The target is a DNA-binding protein from Streptosporangiales, or possibly one domain of it: MTFTSPDIPDHEGFAAPVLPTGESAPSAAAFTKTFVGYQAACSCGWTDRRRFPATPEGAKETEYRWWSRHAAPLIAAAPPGELVARSNLLCERITGLAAERPLAALALLSQVESWQRTLLDQAVAQARENGASWAQIGEAMGISKQSAHERFRAQVSS

The starting design is a 94-residue minibinder: MSRRKREAEREFKRRVRSLIERVARELGDSDFLDAIESIDELSVDELIKVMSSIVEKHDNERVYQMYNAILRLAARHGLRKPTGPAAQAAARAR

Structure prediction before any mutation:
Amino acid sequence: MTFTSPDIPDHEGFAAPVLPTGESAPSAAAFTKTFVGYQAACSCGWTDRRRFPATPEGAKETEYRWWSRHAAPLIAAAPPGELVARSNLLCERITGLAAERPLAALALLSQVESWQRTLLDQAVAQARENGASWAQIGEAMGISKQSAHERFRAQVSS
Amino acid sequence: MSRRKREAEREFKRRVRSLIERVARELGDSDFLDAIESIDELSVDELIKVMSSIVEKHDNERVYQMYNAILRLAARHGLRKPTGPAAQAAARAR
């Protein structure tokens, strides 16, 4: 059984069986039907430290841990599906423009490069005003904490 | 087209058909049904163009999520270069 949310489609949670050795499997450890508990895990490689009994109740607690400790923070940080779809639509339209009118596409992409930088600076400033750490900003952007701090140091007070 | 690429395209279209059927069942729009009927005859690029047109007519979260998933699948199967946020997010997911 997997736990999923459409808001985070690249994450499939599951109750990983914990073996007597303390090792947990990414799916049923088919070599044994004996396991000592469950541990929340995700297809992305995330695992919870907390373990629960090998019971139906333990499996439910494990699912709750995936939702509360892994999925919920990801959903809260996920971009809205509509804006992602509209961004993808824009990319498709620019690709078509480039094939038909390449100089027009270049002009537009030059403008996008400029104003997306402004939007990025504004989003970082707002995140900092809301109390986000540089580690959180780095995670949202897929860069290190140090890279985030260095990139935006001159634009916002630390 | 290589045998590996033809196999990837077949699997991609199978998965896309499933996604469209799910949304079509909920919404009943004829555009979704038409896409299903034509899916094997369309190239990957043509299918994405059809889906783009459908998405522009809808203000619905399930339609948005379906469209974003189709683009991620195309990138994962190597059938299109990753473009846009959904494709980039899929490439970076862990």
């Amino acid at each position: 059984m997997t736990f999923t949310s459409p808001d985070i489609p690249d994450h499939e949670g599951f109750a990983a069986p914990v073996l007597p050795t303390g090792e947990s499997a990414p799916s049923a450890a088919a070599f044994t039907k004996t396991f000592v508990g469950y541990q929340a895990a995700c297809s992305c490689g995330w695992t919870d430290r907390r373990r629960f009994p090998a019971t139906p109740e333990g499996a439910k607690e494990t699912e709750y841990r995936w939702w509360s400790r892994h999925a919920a923070p990801l959903i809260a940080a996920a971009p809205p599906g509509e804006l992602v779809a509209r961004s993808n639509l824009l990319c498709e339209r620019i690709t078509g423009l480039a094939a038909e009118r390449p100089l027009a596409a270049l002009a537009l992409l030059s403008q996008v490069e400029s104003w997306q930088r402004t939007l990025l600076d504004q989003a970082v400033a707002q995140a900092r005003e809301n109390g986000a750490s540089w580690a959180q900003i780095g995670e949202a952007m897929g860069i290190s904490k140090q890279s985030a701090h260095e990139r935006f140091r001159a634009q916002v007070s630390s | 087209m290589s045998r590996r690429k033809r196999e990837a395209e077949r699997e991609f279209k199978r998965r896309v058909r499933s996604l469209i059927e799910r949304v079509a069942r909920e919404l009943g729009d004829s555009d979704f049904l038409d896409a299903i009927e034509s899916i094997d005859e369309l190239s990957v690029d043509e299918l994405i163009k059809v889906m783009s047109s459908i998405v522009e007519k809808h203000d619905n979260e399930r339609v948005y999520q379906m469209y974003n998933a189709i683009l991620r699948l195309a990138a994962r199967h190597g059938l299109r270069k990753p473009t846009g946020p959904a494709a980039q997010a899929a490439a970076r997911a862990r």

The site centers on a target helix running from Gly81 past Arg93, with a nearby loop that carries Pro9 and Asp10. The binder lays its helix 4 against this surface, with Tyr64, Tyr67, Asn68 and Leu71 facing the target helix. All structures and effects on binding here are computed estimates, untested by experiment.

We begin in binder helix 3 with Ser52 to Lys, which is predicted to be an affinity-neutral change. Serine only grazes target Leu89 and Glu92, whereas lysine packs against the leucine and forms a salt bridge with the glutamate. However, binder Glu56 loses Leu89 and Tyr67 loses Asn88, so gains and losses may cancel. The starting design remains the running best.

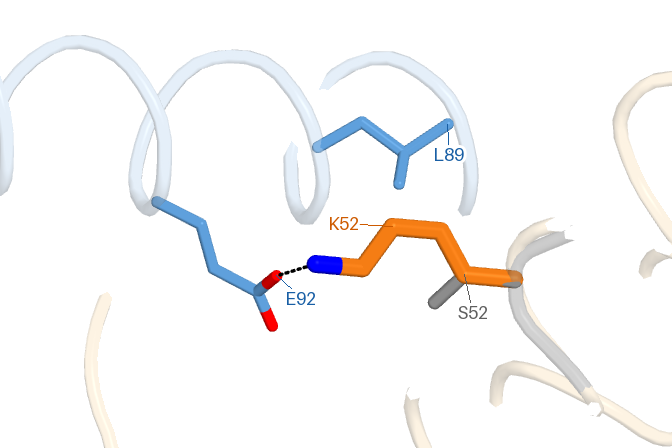
Ser52 to Lys beside target Leu89 and Glu92, with the old binder laid onto the new pose, the old side chain gray, the new one orange and target residues blue. Dashes in these pictures mark polar contacts in a single prediction; the description keeps to bonds found in a majority of the models.

Bearing Ala86 to Ser in helix 5, the binder is predicted to bind more strongly. Alanine hardly reaches target Asn88, but serine hydrogen-bonds to it through both backbone and side chain. A small hydroxyl suits an amide partner, probably adding a bond without crowding. This variant becomes the running best.

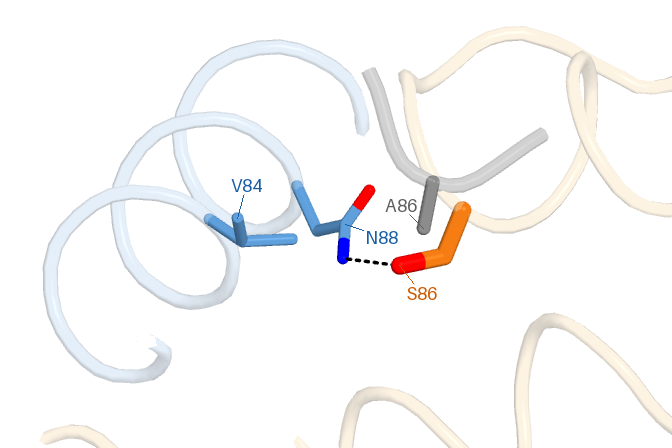
Ala86 to Ser, with target Val84 and Asn88.

The predicted outcome of Ser18 to Arg, in helix 1, is no real change in binding. Neither side chain holds a steady contact with the target in these models. A salt bridge from binder Arg76 to target Asp10 reappears elsewhere, with no evident benefit, and the mutation is not kept.

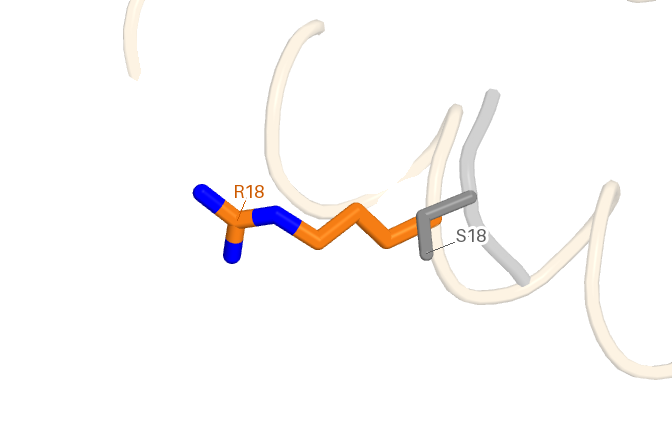
Ser18 to Arg, with no target residue near enough to draw.

If we introduce Leu71 to Val in helix 4, we expect looser binding. Leucine packs against target Asn88, and valine, one carbon shorter, scarcely reaches it. Both are hydrophobic, so the likely problem is length, perhaps compounded by valine's poorer fit in helices. We keep Leu71.

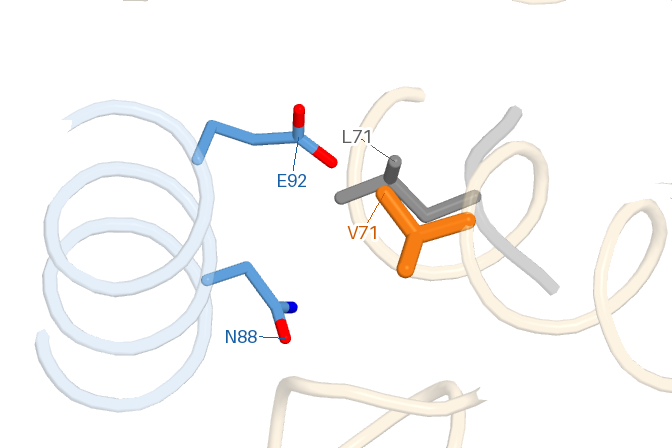
Leu71 to Val, with target Asn88 and Glu92.

One turn back, Tyr67 to Lys is predicted to reduce affinity. The tyrosine covers target Ala85, Asn88 and Leu89, while lysine finds no stable partner. The pose shifts, bringing new helix 1 contacts but costing binder Glu56 its hold on Leu89 and Arg93, and Tyr64 its bond to Arg86. The broad ring seems to seat the binder in a way a flexible, charged chain cannot, and it stays.

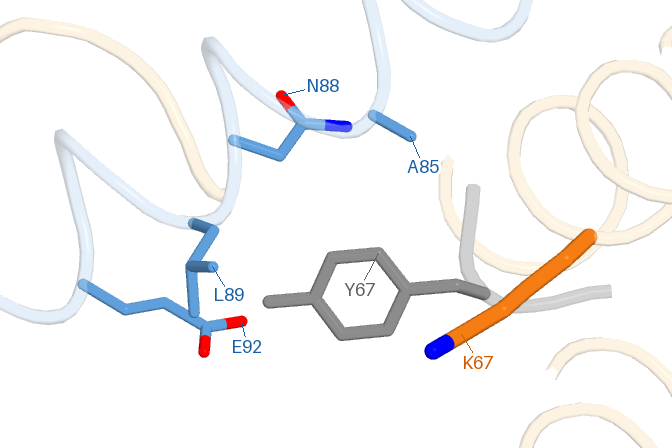
Tyr67 to Lys, with target Ala85, Asn88, Leu89 and Glu92.

With Lys57 to Arg in helix 3, the binder's modeled binding strength is unchanged. The mutation preserves charge at a position where neither residue steadily touches the target. The bridge from binder Arg76 to target Asp10 shows up again, but the running best stands.

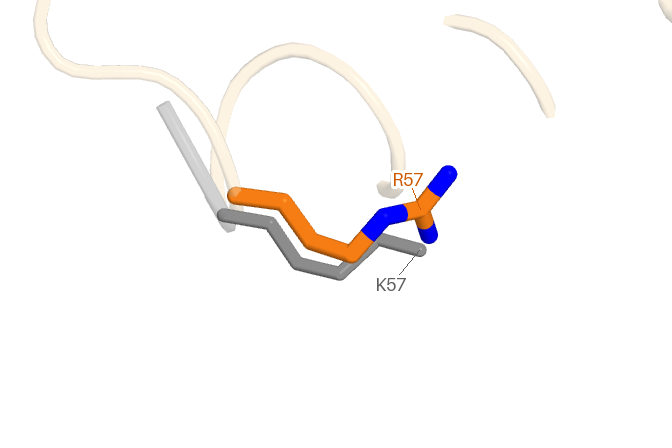
Lys57 to Arg, with no target residue within drawing range.

The predicted outcome of Asn68 to Val together with Leu71 to Tyr, both in helix 4, is a loss of binding. Asn68 hydrogen-bonds to the backbone of target Gly81 and Ala85 and to Asn88. Valine retains the packing on Val84 and Ala85 but cannot supply those bonds. Tyr71 trades packing on Asn88 for a hydrogen bond to target Glu92, and the pose moves. Losing the amide's bonds is a plausible cause, though the two effects cannot be separated. Neither mutation is kept.

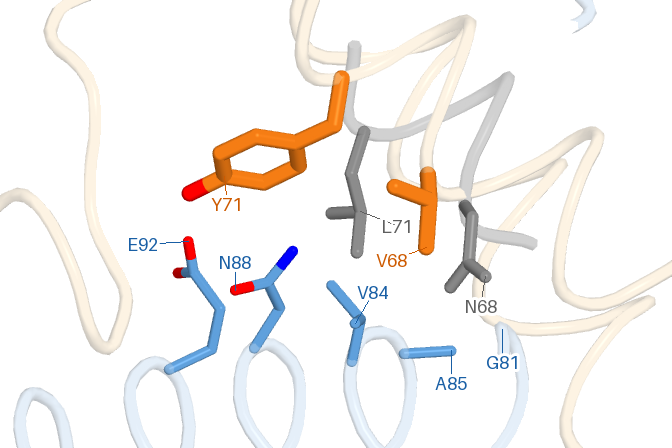
Asn68 to Val and Leu71 to Tyr, with target Gly81, Val84, Ala85, Asn88 and Glu92.

If we make Glu61 to Asp in helix 4, the prediction is steady binding. Glutamate only brushes target Gly81 and Glu82, and the shorter aspartate has no lasting contact. There is apparently little to lose, and Glu61 stays.

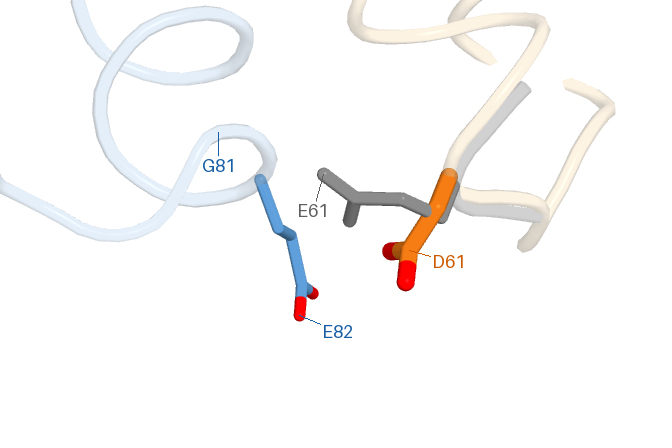
Glu61 to Asp, with target Gly81 and Glu82.

The variant combining Tyr64 to Trp and Arg72 to Lys, also in helix 4, is predicted to lower affinity. Tryptophan still packs on target Glu82 and Ala85, but it lacks tyrosine's hydroxyl and loses the hydrogen bond to Arg86. Lys72 forms a salt bridge with target Asp10 in place of arginine's packing on Pro9. Either loss could be responsible, and we discard the pair.

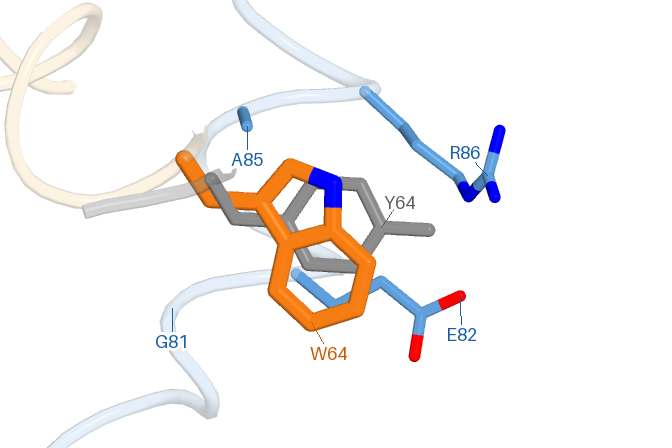
Tyr64 to Trp, with target Gly81, Glu82, Ala85 and Arg86.

Bearing Ser18 to Arg and the loop mutation Thr83 to Val, the binder is expected to bind more strongly. This time Arg18 forms a salt bridge with target Glu12. Position 83 stays in marginal contact with target Cys91 and Thr95 and drops its faint touch on Glu92. Binder Leu19 and Gln65 now pack on target Pro9 as Arg72 leaves it, and Arg62 packs on Pro6. Since Arg18 alone was neutral, the gain seems to need Val83, by itself or in combination, though its own contacts do not show why. Both enter the running best.

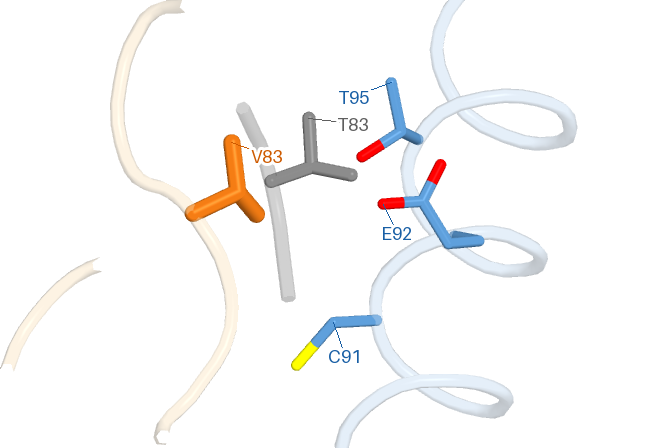
Thr83 to Val, with target Cys91, Glu92 and Thr95.

The computed outcome of Gln65 to Asn in helix 4, with Pro82 to Gly in the following loop, is essentially unchanged binding. Glutamine packs on target Pro9. The shorter amide keeps that contact, adds Asp7 and hydrogen-bonds to the backbone of Pro6. Position 82 has no steady contact either way. The added contacts bring no clear advantage, and neither mutation is carried forward.

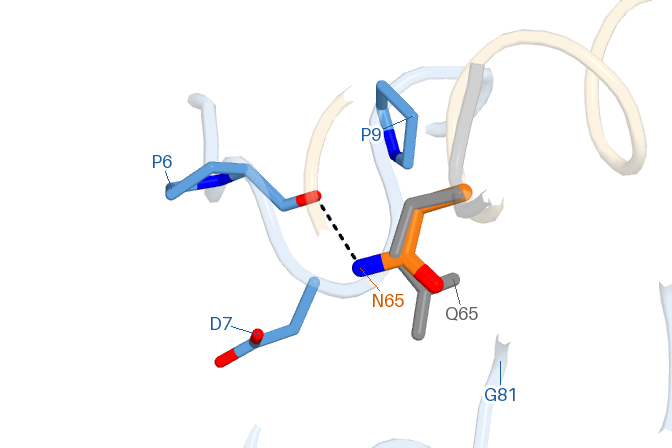
Gln65 to Asn, with target Pro6, Asp7, Pro9 and Gly81.

If we introduce Arg18 to Ile, Leu19 to Ala and Ser52 to Phe, we expect far looser binding. The helix 1 mutations remove the salt bridge to target Glu12 and leucine's packing on Pro9, while binder Arg62 and Gln65 also lose their proline contacts. Phe52 packs on target Leu89, Glu92 and Arg93, but binder Glu56 comes off Leu89. A weakened grip on the target loop is a reasonable reading, although no single mutation can be blamed. All three are dropped.

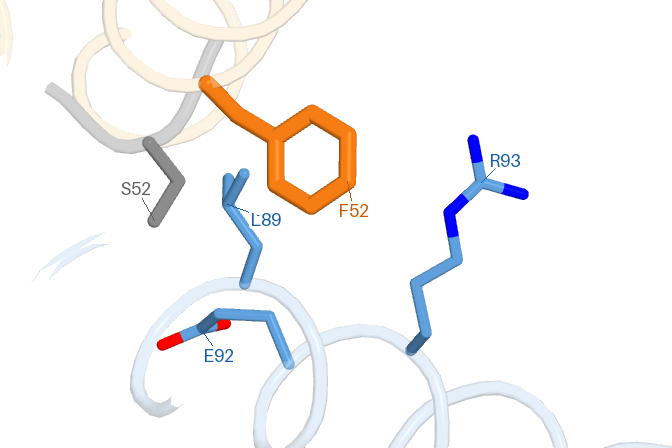
Ser52 to Phe, with target Leu89, Glu92 and Arg93.

Pairing Gln65 to Asn with Gln88 to Glu, in helix 5, is predicted to be affinity-neutral. Asn65 again bonds to the backbone of target Pro6 and extends its packing from Pro9 to Asp7. Binder position 88 has no stable partner as either amide or acid. The running best is unchanged.

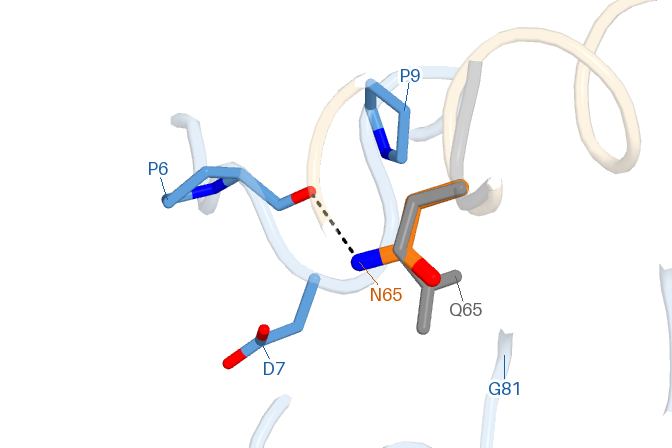
Gln65 to Asn, shown against target Pro6, Asp7, Pro9 and Gly81.

Carrying Leu19 to Ile, Gln65 to Asn and Pro82 to Gly, the binder is predicted to bind less strongly. Ile19 loses leucine's contact with target Pro9, Asn65 moves from Pro9 to Pro6, and binder Arg18 loses its bridge to Glu12. Gly82 remains out of contact. The other two mutations were neutral as a pair, so isoleucine appears unfavorable in this setting, and the variant is set aside.

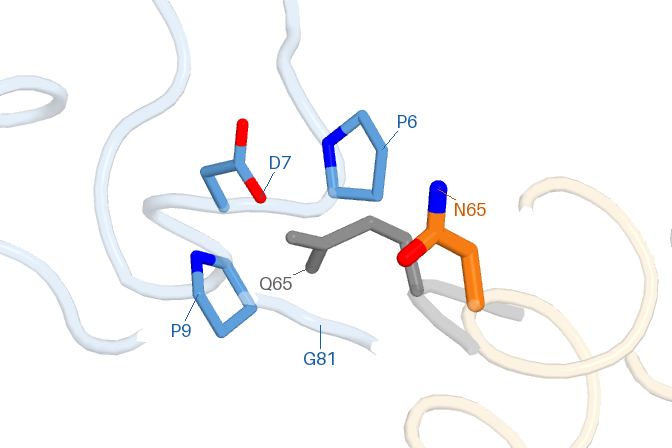
Gln65 to Asn, with target Pro6, Asp7, Pro9 and Gly81 nearby.

The predicted outcome of Leu19 to Ile, Gln65 to Asn and Gln88 to Glu is a gain in binding. Here Ile19 packs on target Asp10 as well as Pro9, Asn65 packs on Asp7 and Pro9, and Glu88 has no steady contact. Adding isoleucine thus improves one neutral pair and worsens another, so its value seems to depend on whether the rest of the binder presents it to the loop. The contacts do not reveal how binder positions 82 and 88 influence this. All three mutations are kept.

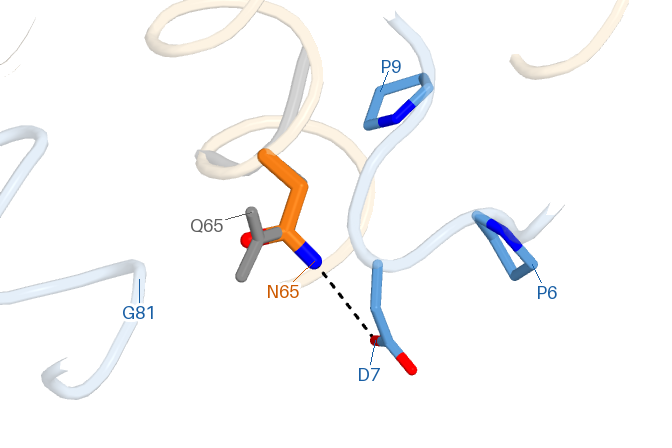
Gln65 to Asn, alongside target Pro6, Asp7, Pro9 and Gly81.

This variant is the overall best, with a confidently modeled interface and much stronger predicted binding than the start. It carries Ser18 to Arg, Leu19 to Ile, Gln65 to Asn, Thr83 to Val, Ala86 to Ser and Gln88 to Glu: MSRRKREAEREFKRRVRRIIERVARELGDSDFLDAIESIDELSVDELIKVMSSIVEKHDNERVYNMYNAILRLAARHGLRKPVGPSAEAAARAR

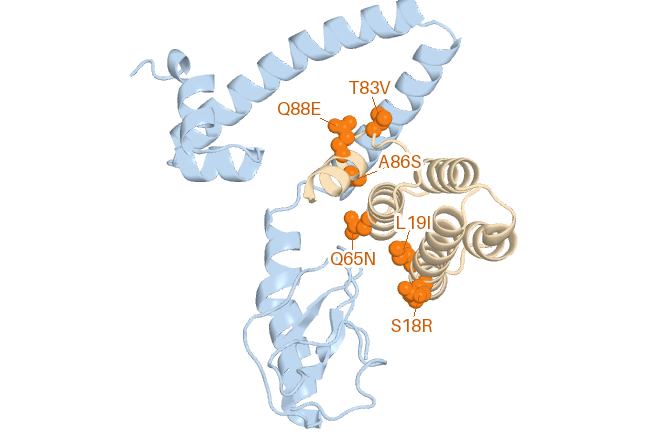
The final complex, with the target pale blue, the binder pale orange and the side chains that differ from the start as orange spheres.

Against the target helix, the predictions favor a broad ring at binder position 67, leucine's reach at 71 and a small hydroxyl at 86, all meeting target Asn88. They also favor retaining the hydrogen bonds of binder Asn68 and Tyr64, though these residues are only changed alongside others. At the edge, binder Glu56 and Arg80 pair with target Arg93 and Glu92.

Against the target loop, the favored design offers positive charge, from binder Arg18 and Arg22 to Glu12 and from Arg72 to Asp10, with Ile19 and Asn65 packed on Pro9. Its mutations at 18, 19, 65, 83 and 88 are best carried together, since their benefit appears only in combinations.

The predictions argue against shortening Leu71, putting lysine in place of Tyr67, or stripping helix 1 of its charge and packing. They offer little reward for conservative swaps at 57 and 61, or for extra contacts at 52 that come at a neighbor's expense.